Researcher: This site on Gar1, an archaeal H/ACA RNA-protein complex protein, poses a mixed chemical problem: glycine-rich loops and small nonpolar patches lie among lysines, arginines and a glutamate. How should a nanobody cover such a surface?

The target sequence: MRRSDGFLYPCSITGDNLNRIGRVLHISPSGKAVLKAETVPRIGDTVLNGKGRVVGRVFDILGPVDSPYVEVEVESKRKIVGRLLYVSPKPKNLKRKVKRRKPR

The starting nanobody: QVQLVESGGGLVQAGGSLRLSCAASGSDLRLYQSGWYRQAPGKQRELVAAIYVLGETEYADSVKGRFTLSRDNAKNTVYLQMNSLKPEDTAVYYCNVKDVRSYWGQGTQVTVSS

Computed backbone of the complex, before any changes:
């Protein structure tokens, strides 16, 4: 994990360990991107696109306990419908990240 | 808290080179989007180069081929190598680190004389 030269294992945070939230289905009336949760994030989590660029934050988690939806406050609404979005875990919370959370 | 210490700016003749450094503390830069912005007098701050969480980089068109962004994870430092400098590159250069919020360095002046 010490260098990005391709033959050392990078930190588990780099590469393929971003948590996929799901695909943006539509923009809500309040201007939030709405995704059906494939993985349930935490409110306030940083939201990234497939390149790892910051595109917003998790605003709320809605809907049935067994099939929740995620609202994302996005920096831009342009071309976001249909995109896959991901969350980046905070470094300080990696080990204590997360019991599963469901909306009440 | 994320803290950023910038260095490496200065005065250089056109065609010359400078290397900017941004040492970060309070965060692991591999987990953040980071990069460099610049602001010339009377202009809005503009992106120069960014490295995204997965390691992909992006450059402003005006600097492609002349500037190279790199990251040294052991030193938790991001670098901007600036070659073939032009007077229009004169600006204050700011290190930026971002998750939900942006964190900024205080800026380092780069002045390129004719």
């Amino acid at each position: 994990m010490r260098r990005s030269d391709g033959f050392l294992y990078p930190c588990s945070i780099t590469g393929d360990n971003l948590n996929r939230i799901g695909r943006v289905l539509h923009i809500s009336p309040s201007g939030k991107a709405v995704l059906k949760a494939e993985t349930v994030p935490r409110i306030g989590d940083t939201v990234l696109n497939g390149k790892g660029r910051v595109v917003g934050r998790v605003f709320d988690i809605l809907g049935p306990v067994d099939s929740p939806y995620v609202e994302v406050e996005v920096e831009s609404k342009r071309k976001i419908v249909g995109r896959l979005l991901y969350v980046s875990p905070k470094p300080k919370n990696l080990k204590r990240k997360v019991k599963r959370r469901k909306p009440r | 808290q994320v803290q950023l210490v910038e260095s490496g700016g200065g005065l250089v003749q056109a065609g010359g080179s400078l290397r900017l450094s941004c040492a970060a503390s309070g965060s692991d830069l591999r987990l953040y989007q980071s990069g460099w912005y610049r602001q010339a007098p009377g202009k809005q701050r503009e992106l120069v180069a960014a490295i995204y969480v997965l390691g992909e980089t992006e450059y402003a068109d005006s600097v492609k081929g002349r500037f190279t962004l790199s990251r040294d994870n052991a030193k938790n430092t991001v670098y901007l190598q600036m070659n073939s400098l032009k007077p229009e590159d004169t600006a204050v250069y700011y290190c930026n680190v971002k998750d939900v919020r942006s964190y900024w360095g205080q800026g380092t002046q780069v002045t390129v004389s004719s």

Modeller: Every structure and binding effect here is computed rather than measured. Numbering runs sequentially along each chain, without an antibody scheme. All substitutions are in the nanobody, and each variant is compared with the working design, the best so far.

Researcher: I'm curious whether Y52W, in CDR2, leaves the target bound more firmly.

Modeller: No, less firmly, the prediction says. Tyr52 lies against the target's Lys51, Gly52 and Arg53, while the tryptophan variant has no reliable pose. The larger ring may fit that loop poorly.

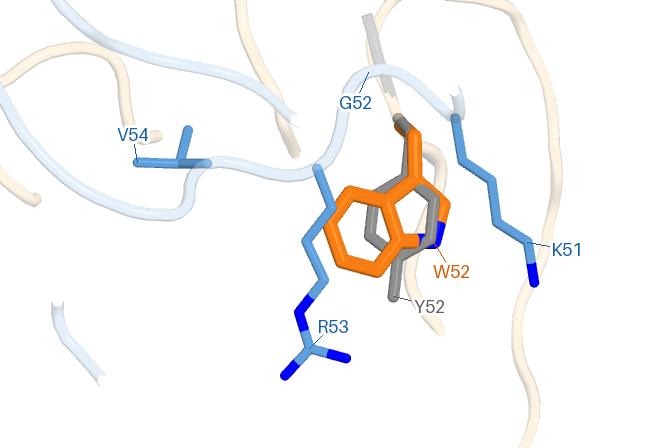
Y52W by target Lys51, Gly52 and Arg53, with the old side chain gray, the new one orange and target residues blue. The close-ups each come from a single predicted structure, whose polar contacts are dashed; the text counts only contacts that most of the models share.

Researcher: Should Q33L, in CDR1, be avoided?

Modeller: Yes, predicted binding drops. Gln33 hydrogen-bonds to the backbone of target Val54. Leucine's side chain cannot, which may be why its placement becomes uncertain.

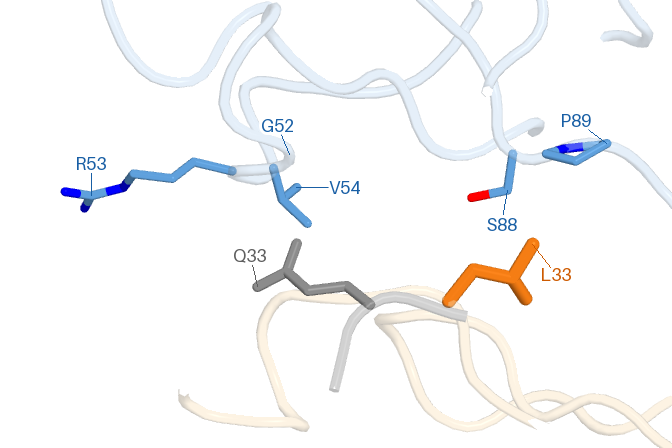
Q33L near target Arg53 and Val54.

Researcher: Describe the change in predicted affinity from Y52D.

Modeller: It falls, with no dependable pose. Aspartate might seem suited to the target's Lys51 and Arg53, but it gives up the ring that rests on them. Taken with tryptophan, this suggests tyrosine's particular shape matters.

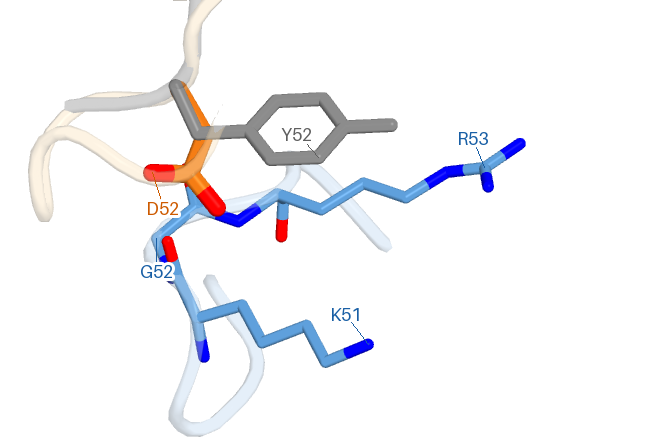
Y52D beside target Lys51, Gly52 and Arg53.

Researcher: Does E56N, in CDR2, give a firmer hold?

Modeller: No, a weaker one is predicted. Glu56 leans on target Lys51, and the asparagine variant cannot be placed with confidence. That contact alone doesn't establish the cause.

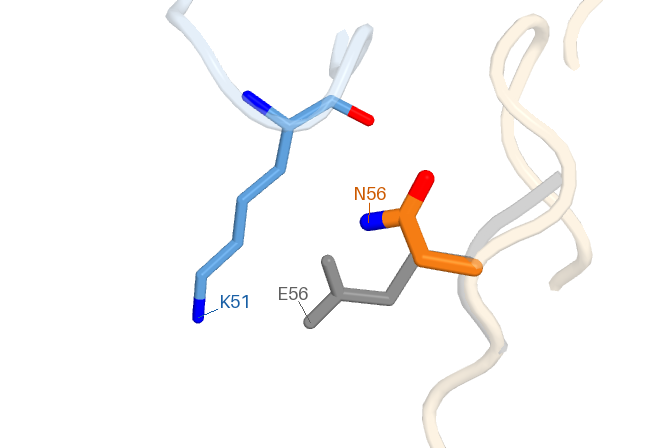
E56N near target Lys51.

Researcher: Should K98F, in CDR3, be avoided?

Modeller: Yes, modelled binding drops. Lys98 rests on target Val54 and forms a salt bridge with target Glu75. Phenylalanine cannot pair with that carboxylate, a plausible reason no clear pose emerges.

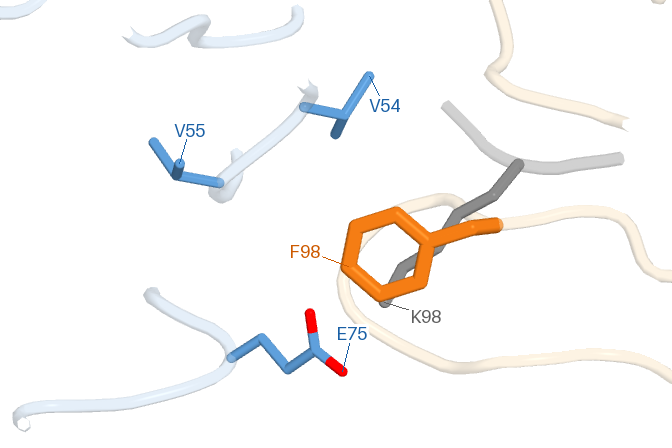
K98F near target Val54 and Glu75.

Researcher: How does predicted affinity respond to E58V, in CDR2?

Modeller: It falls, and the pose becomes uncertain. Glu58 has no lasting contact with the target, so the contacts don't explain this.

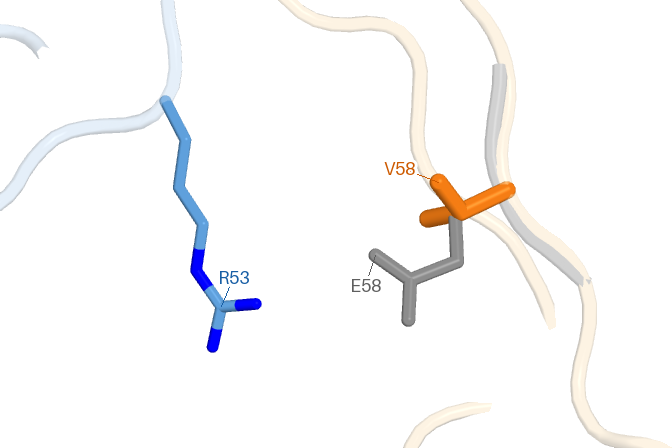
E58V near target Arg53.

Researcher: Is the target held more firmly with K98Y?

Modeller: No, less firmly in the model, with no trustworthy pose. Tyrosine's hydroxyl can donate a hydrogen bond, but apparently it cannot replace lysine's charge opposite target Glu75.

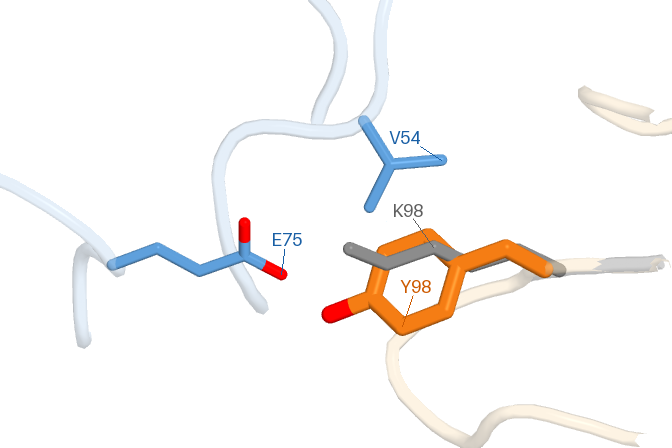
K98Y by target Val54 and Glu75.

Researcher: Should L31F, in CDR1, be avoided?

Modeller: No, it boosts predicted binding. Leu31 touches only target Pro91, whereas Phe31, in a shifted pose, spans Pro89, Lys90 and Pro91. An aromatic face probably suits the proline rings and lysine's hydrocarbon stem. This becomes the working design.

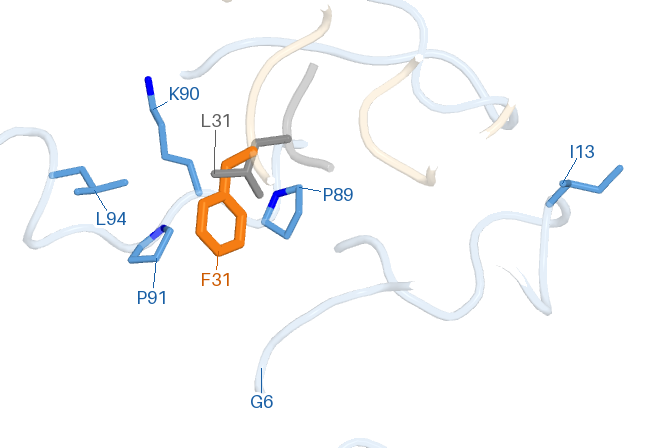
L31F beside target Pro89, Lys90 and Pro91.

Researcher: Describe what Y32A, next door, does to predicted affinity.

Modeller: It falls sharply, leaving no reliable pose. Tyr32 now lies against target Lys90, and alanine's methyl is presumably too small to replace that ring.

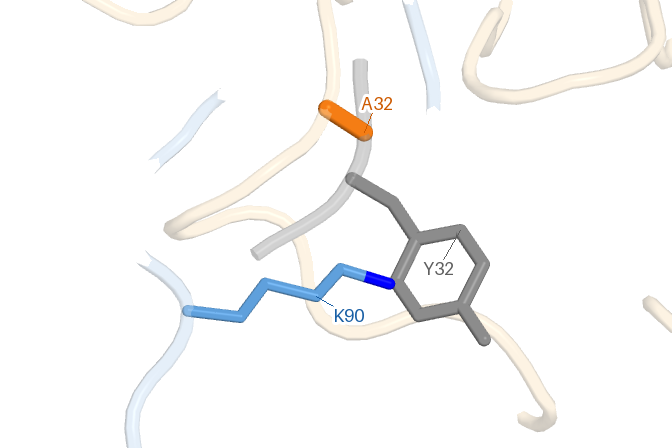
Y32A near target Lys90.

Researcher: Would Y32R bind the target more firmly?

Modeller: No, less firmly, by prediction. The pose moves, and Arg32 finds no steady partner. Its positive charge is probably a poor neighbour for target Lys90, so length alone doesn't replace tyrosine.

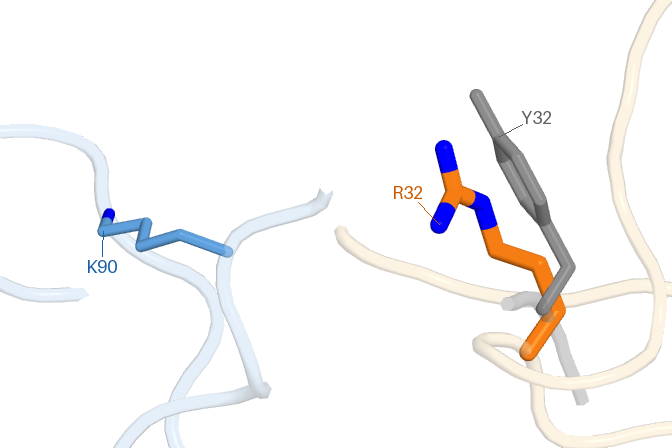
Y32R by target Lys90.

Researcher: Should D99A, in CDR3, be avoided?

Modeller: Yes, predicted binding drops steeply. Asp99 touches target Thr46 and forms a salt bridge with target Lys90. Losing the carboxylate likely explains why the alanine variant has no settled placement.

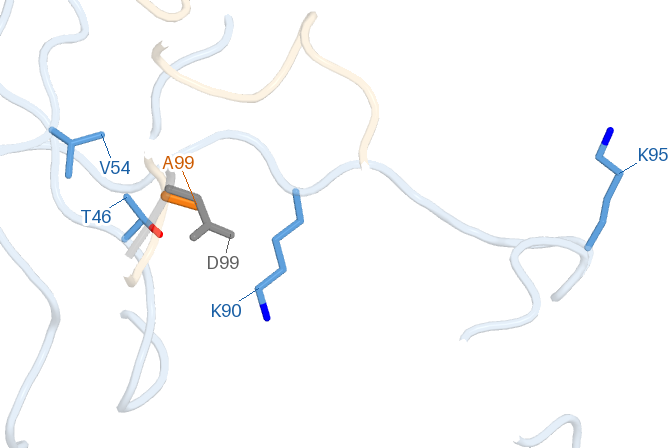
D99A near target Thr46 and Lys90.

Researcher: What happens to predicted affinity with E56L?

Modeller: It holds about steady. The pose shifts, but leucine rests on target Lys51 as glutamate does, so a negative charge seems dispensable here. The working design keeps Glu56.

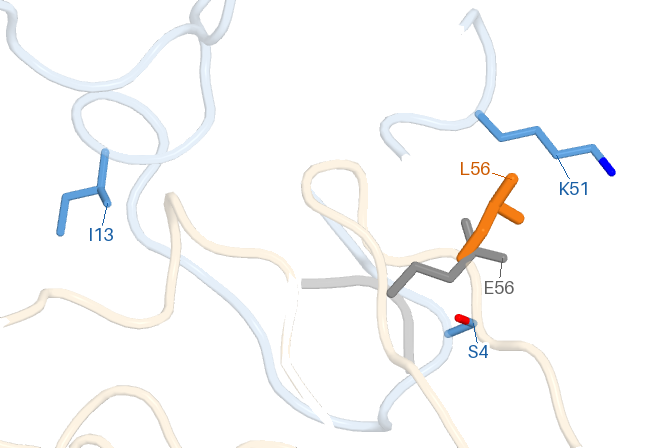
E56L by target Ile13 and Lys51.

Researcher: I'm curious whether V100L, in CDR3, tightens the hold.

Modeller: No, the predicted hold is far weaker. Val100 contacts the target's Thr46 and Arg57, with a backbone hydrogen bond to Thr46. Leucine yields no dependable pose, and the contacts don't say why so modest a change costs so much.

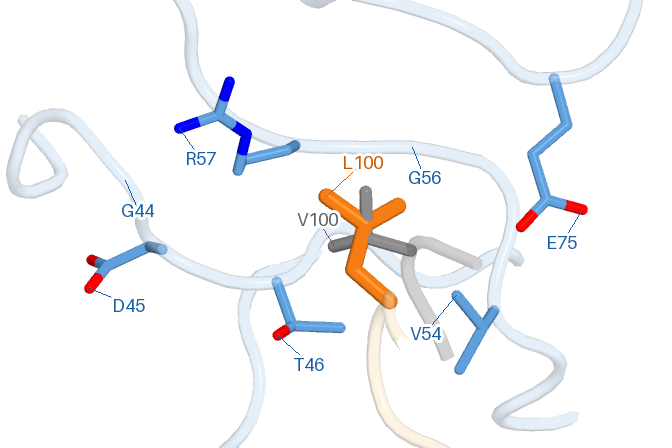
V100L near target Thr46 and Arg57.

Researcher: Should D99Y be avoided?

Modeller: Yes, computed binding drops heavily, and the placement is uncertain. Tyrosine, like alanine, lacks the charge to pair with target Lys90. With small and large replacements both losing, that salt bridge looks important.

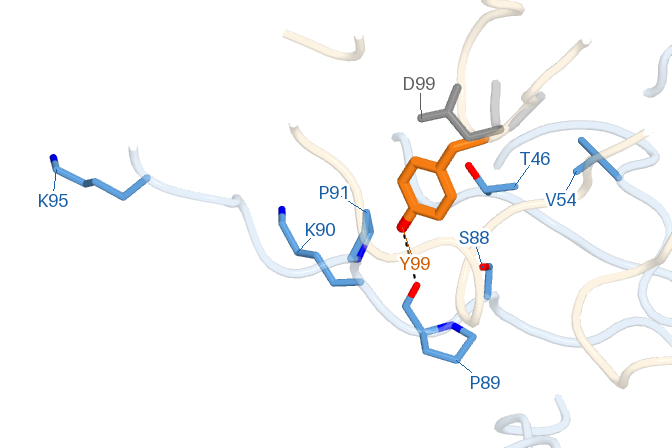
D99Y near target Thr46, Lys90 and Pro91.

Researcher: Describe the change in predicted affinity from E56D.

Modeller: There is little change, so Glu56 stays. The pose shifts, and the shorter aspartate only grazes target Lys51. Close contact seems optional here, leaving unexplained the loss with asparagine, which is modelled on the starting design.

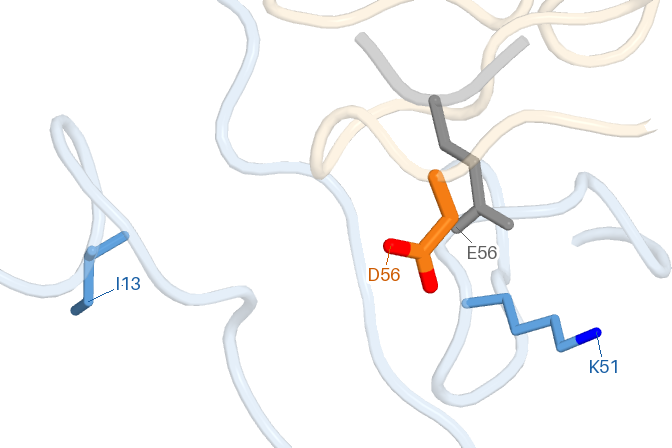
E56D by target Ile13 and Lys51.

Researcher: Does K98W leave the target more firmly bound?

Modeller: No, much less firmly in the prediction, with no clear pose. Like the other aromatics, tryptophan cannot keep the salt bridge to target Glu75, though bulk may also contribute.

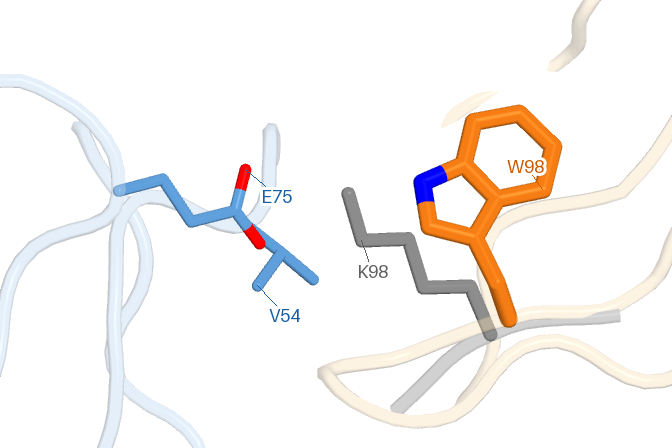
K98W near target Val54 and Glu75.

Researcher: Should V100Y be avoided?

Modeller: No, it improves predicted binding. Tyr100 keeps the backbone hydrogen bond to target Thr46, though not the packing there, and lies against target Arg57. A flat ring may suit arginine in a way leucine cannot. The pose also shifts and the nanobody's Glu56 gains a salt bridge to target Lys51, so the benefit may not be wholly local. Tyr100 joins Phe31 in the working design.

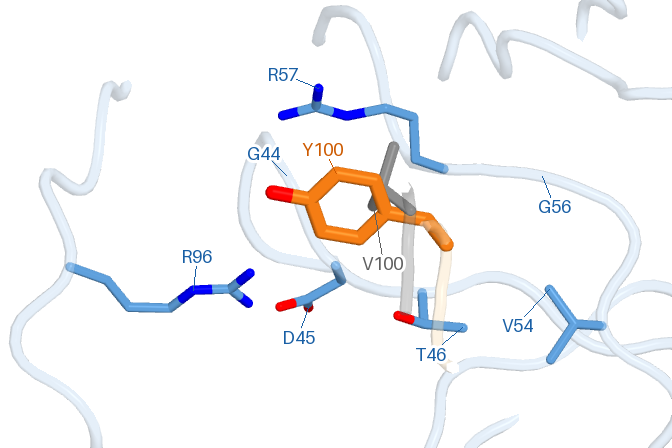
V100Y beside target Thr46 and Arg57.

Researcher: How does V53P, in CDR2, change predicted affinity?

Modeller: It falls a long way. Val53 nestles against the target's Leu48 and Gly52 and shares a backbone hydrogen bond with Gly52. Proline lacks an amide hydrogen and constrains the loop, either of which could explain the lack of a reliable pose.

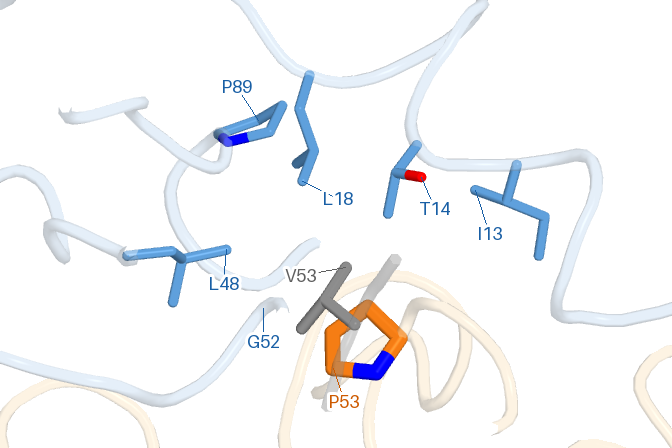
V53P near target Leu48 and Gly52.

Researcher: Is the target bound more firmly with L54F, in CDR2?

Modeller: Yes, more firmly, as modelled. Leu54 touches the target's Ile13, Leu18, Lys51 and Gly52. In a shifted pose, Phe54 trades Ile13 and Leu18 for Thr14, Gly15, Leu48, Gly50 and Tyr86. Glycines leave backbone exposed, which probably lets the ring settle close. Elsewhere, the nanobody's Phe31 regains contact with target Lys90, its Tyr32 hydrogen-bonds to that lysine, and its Val53 reaches target Pro89. The working design takes Phe54.

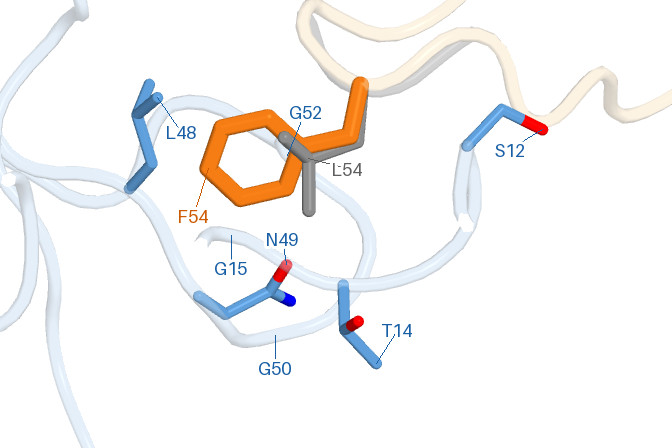
L54F among target Thr14, Gly15, Leu48, Gly50 and Gly52.

Researcher: Which design is best overall?

Modeller: The one combining L31F, V100Y and L54F. Its predicted binding is far better than the start's, although confidence in the interface is only moderate.

Its sequence: QVQLVESGGGLVQAGGSLRLSCAASGSDLRFYQSGWYRQAPGKQRELVAAIYVFGETEYADSVKGRFTLSRDNAKNTVYLQMNSLKPEDTAVYYCNVKDYRSYWGQGTQVTVSS

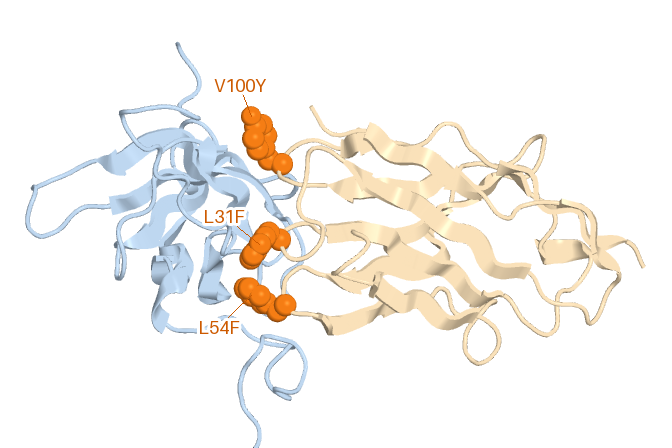
The final complex, with the target pale blue, the nanobody pale orange and side chains that differ from the start as orange spheres.

Researcher: So what does this target want from a binder?

Modeller: The predictions favor aromatic rings at particular places: Phe31 on the target's Pro89 to Pro91, Phe54 among its glycine-containing loops, Tyr100 on its Arg57, Tyr32 on its Lys90, and Tyr52 along its Lys51 to Arg53. They also favor keeping the salt bridges from the nanobody's Lys98 to target Glu75 and from its Asp99 to target Lys90. Gln33 and Val53 supply hydrogen bonds to the target's backbone, while nanobody position 56 is more forgiving, accepting leucine or aspartate.

On the nanobody, the predictions argue against aromatics at 98, uncharged replacements at 99, proline at 53, leucine at 33 or 100, alanine or arginine at 32, and tryptophan or aspartate at 52. Asparagine at 56 and valine at 58 also lose, for unclear reasons. Rings appear most useful where they broaden or reshape a nonpolar contact while leaving the salt bridges intact.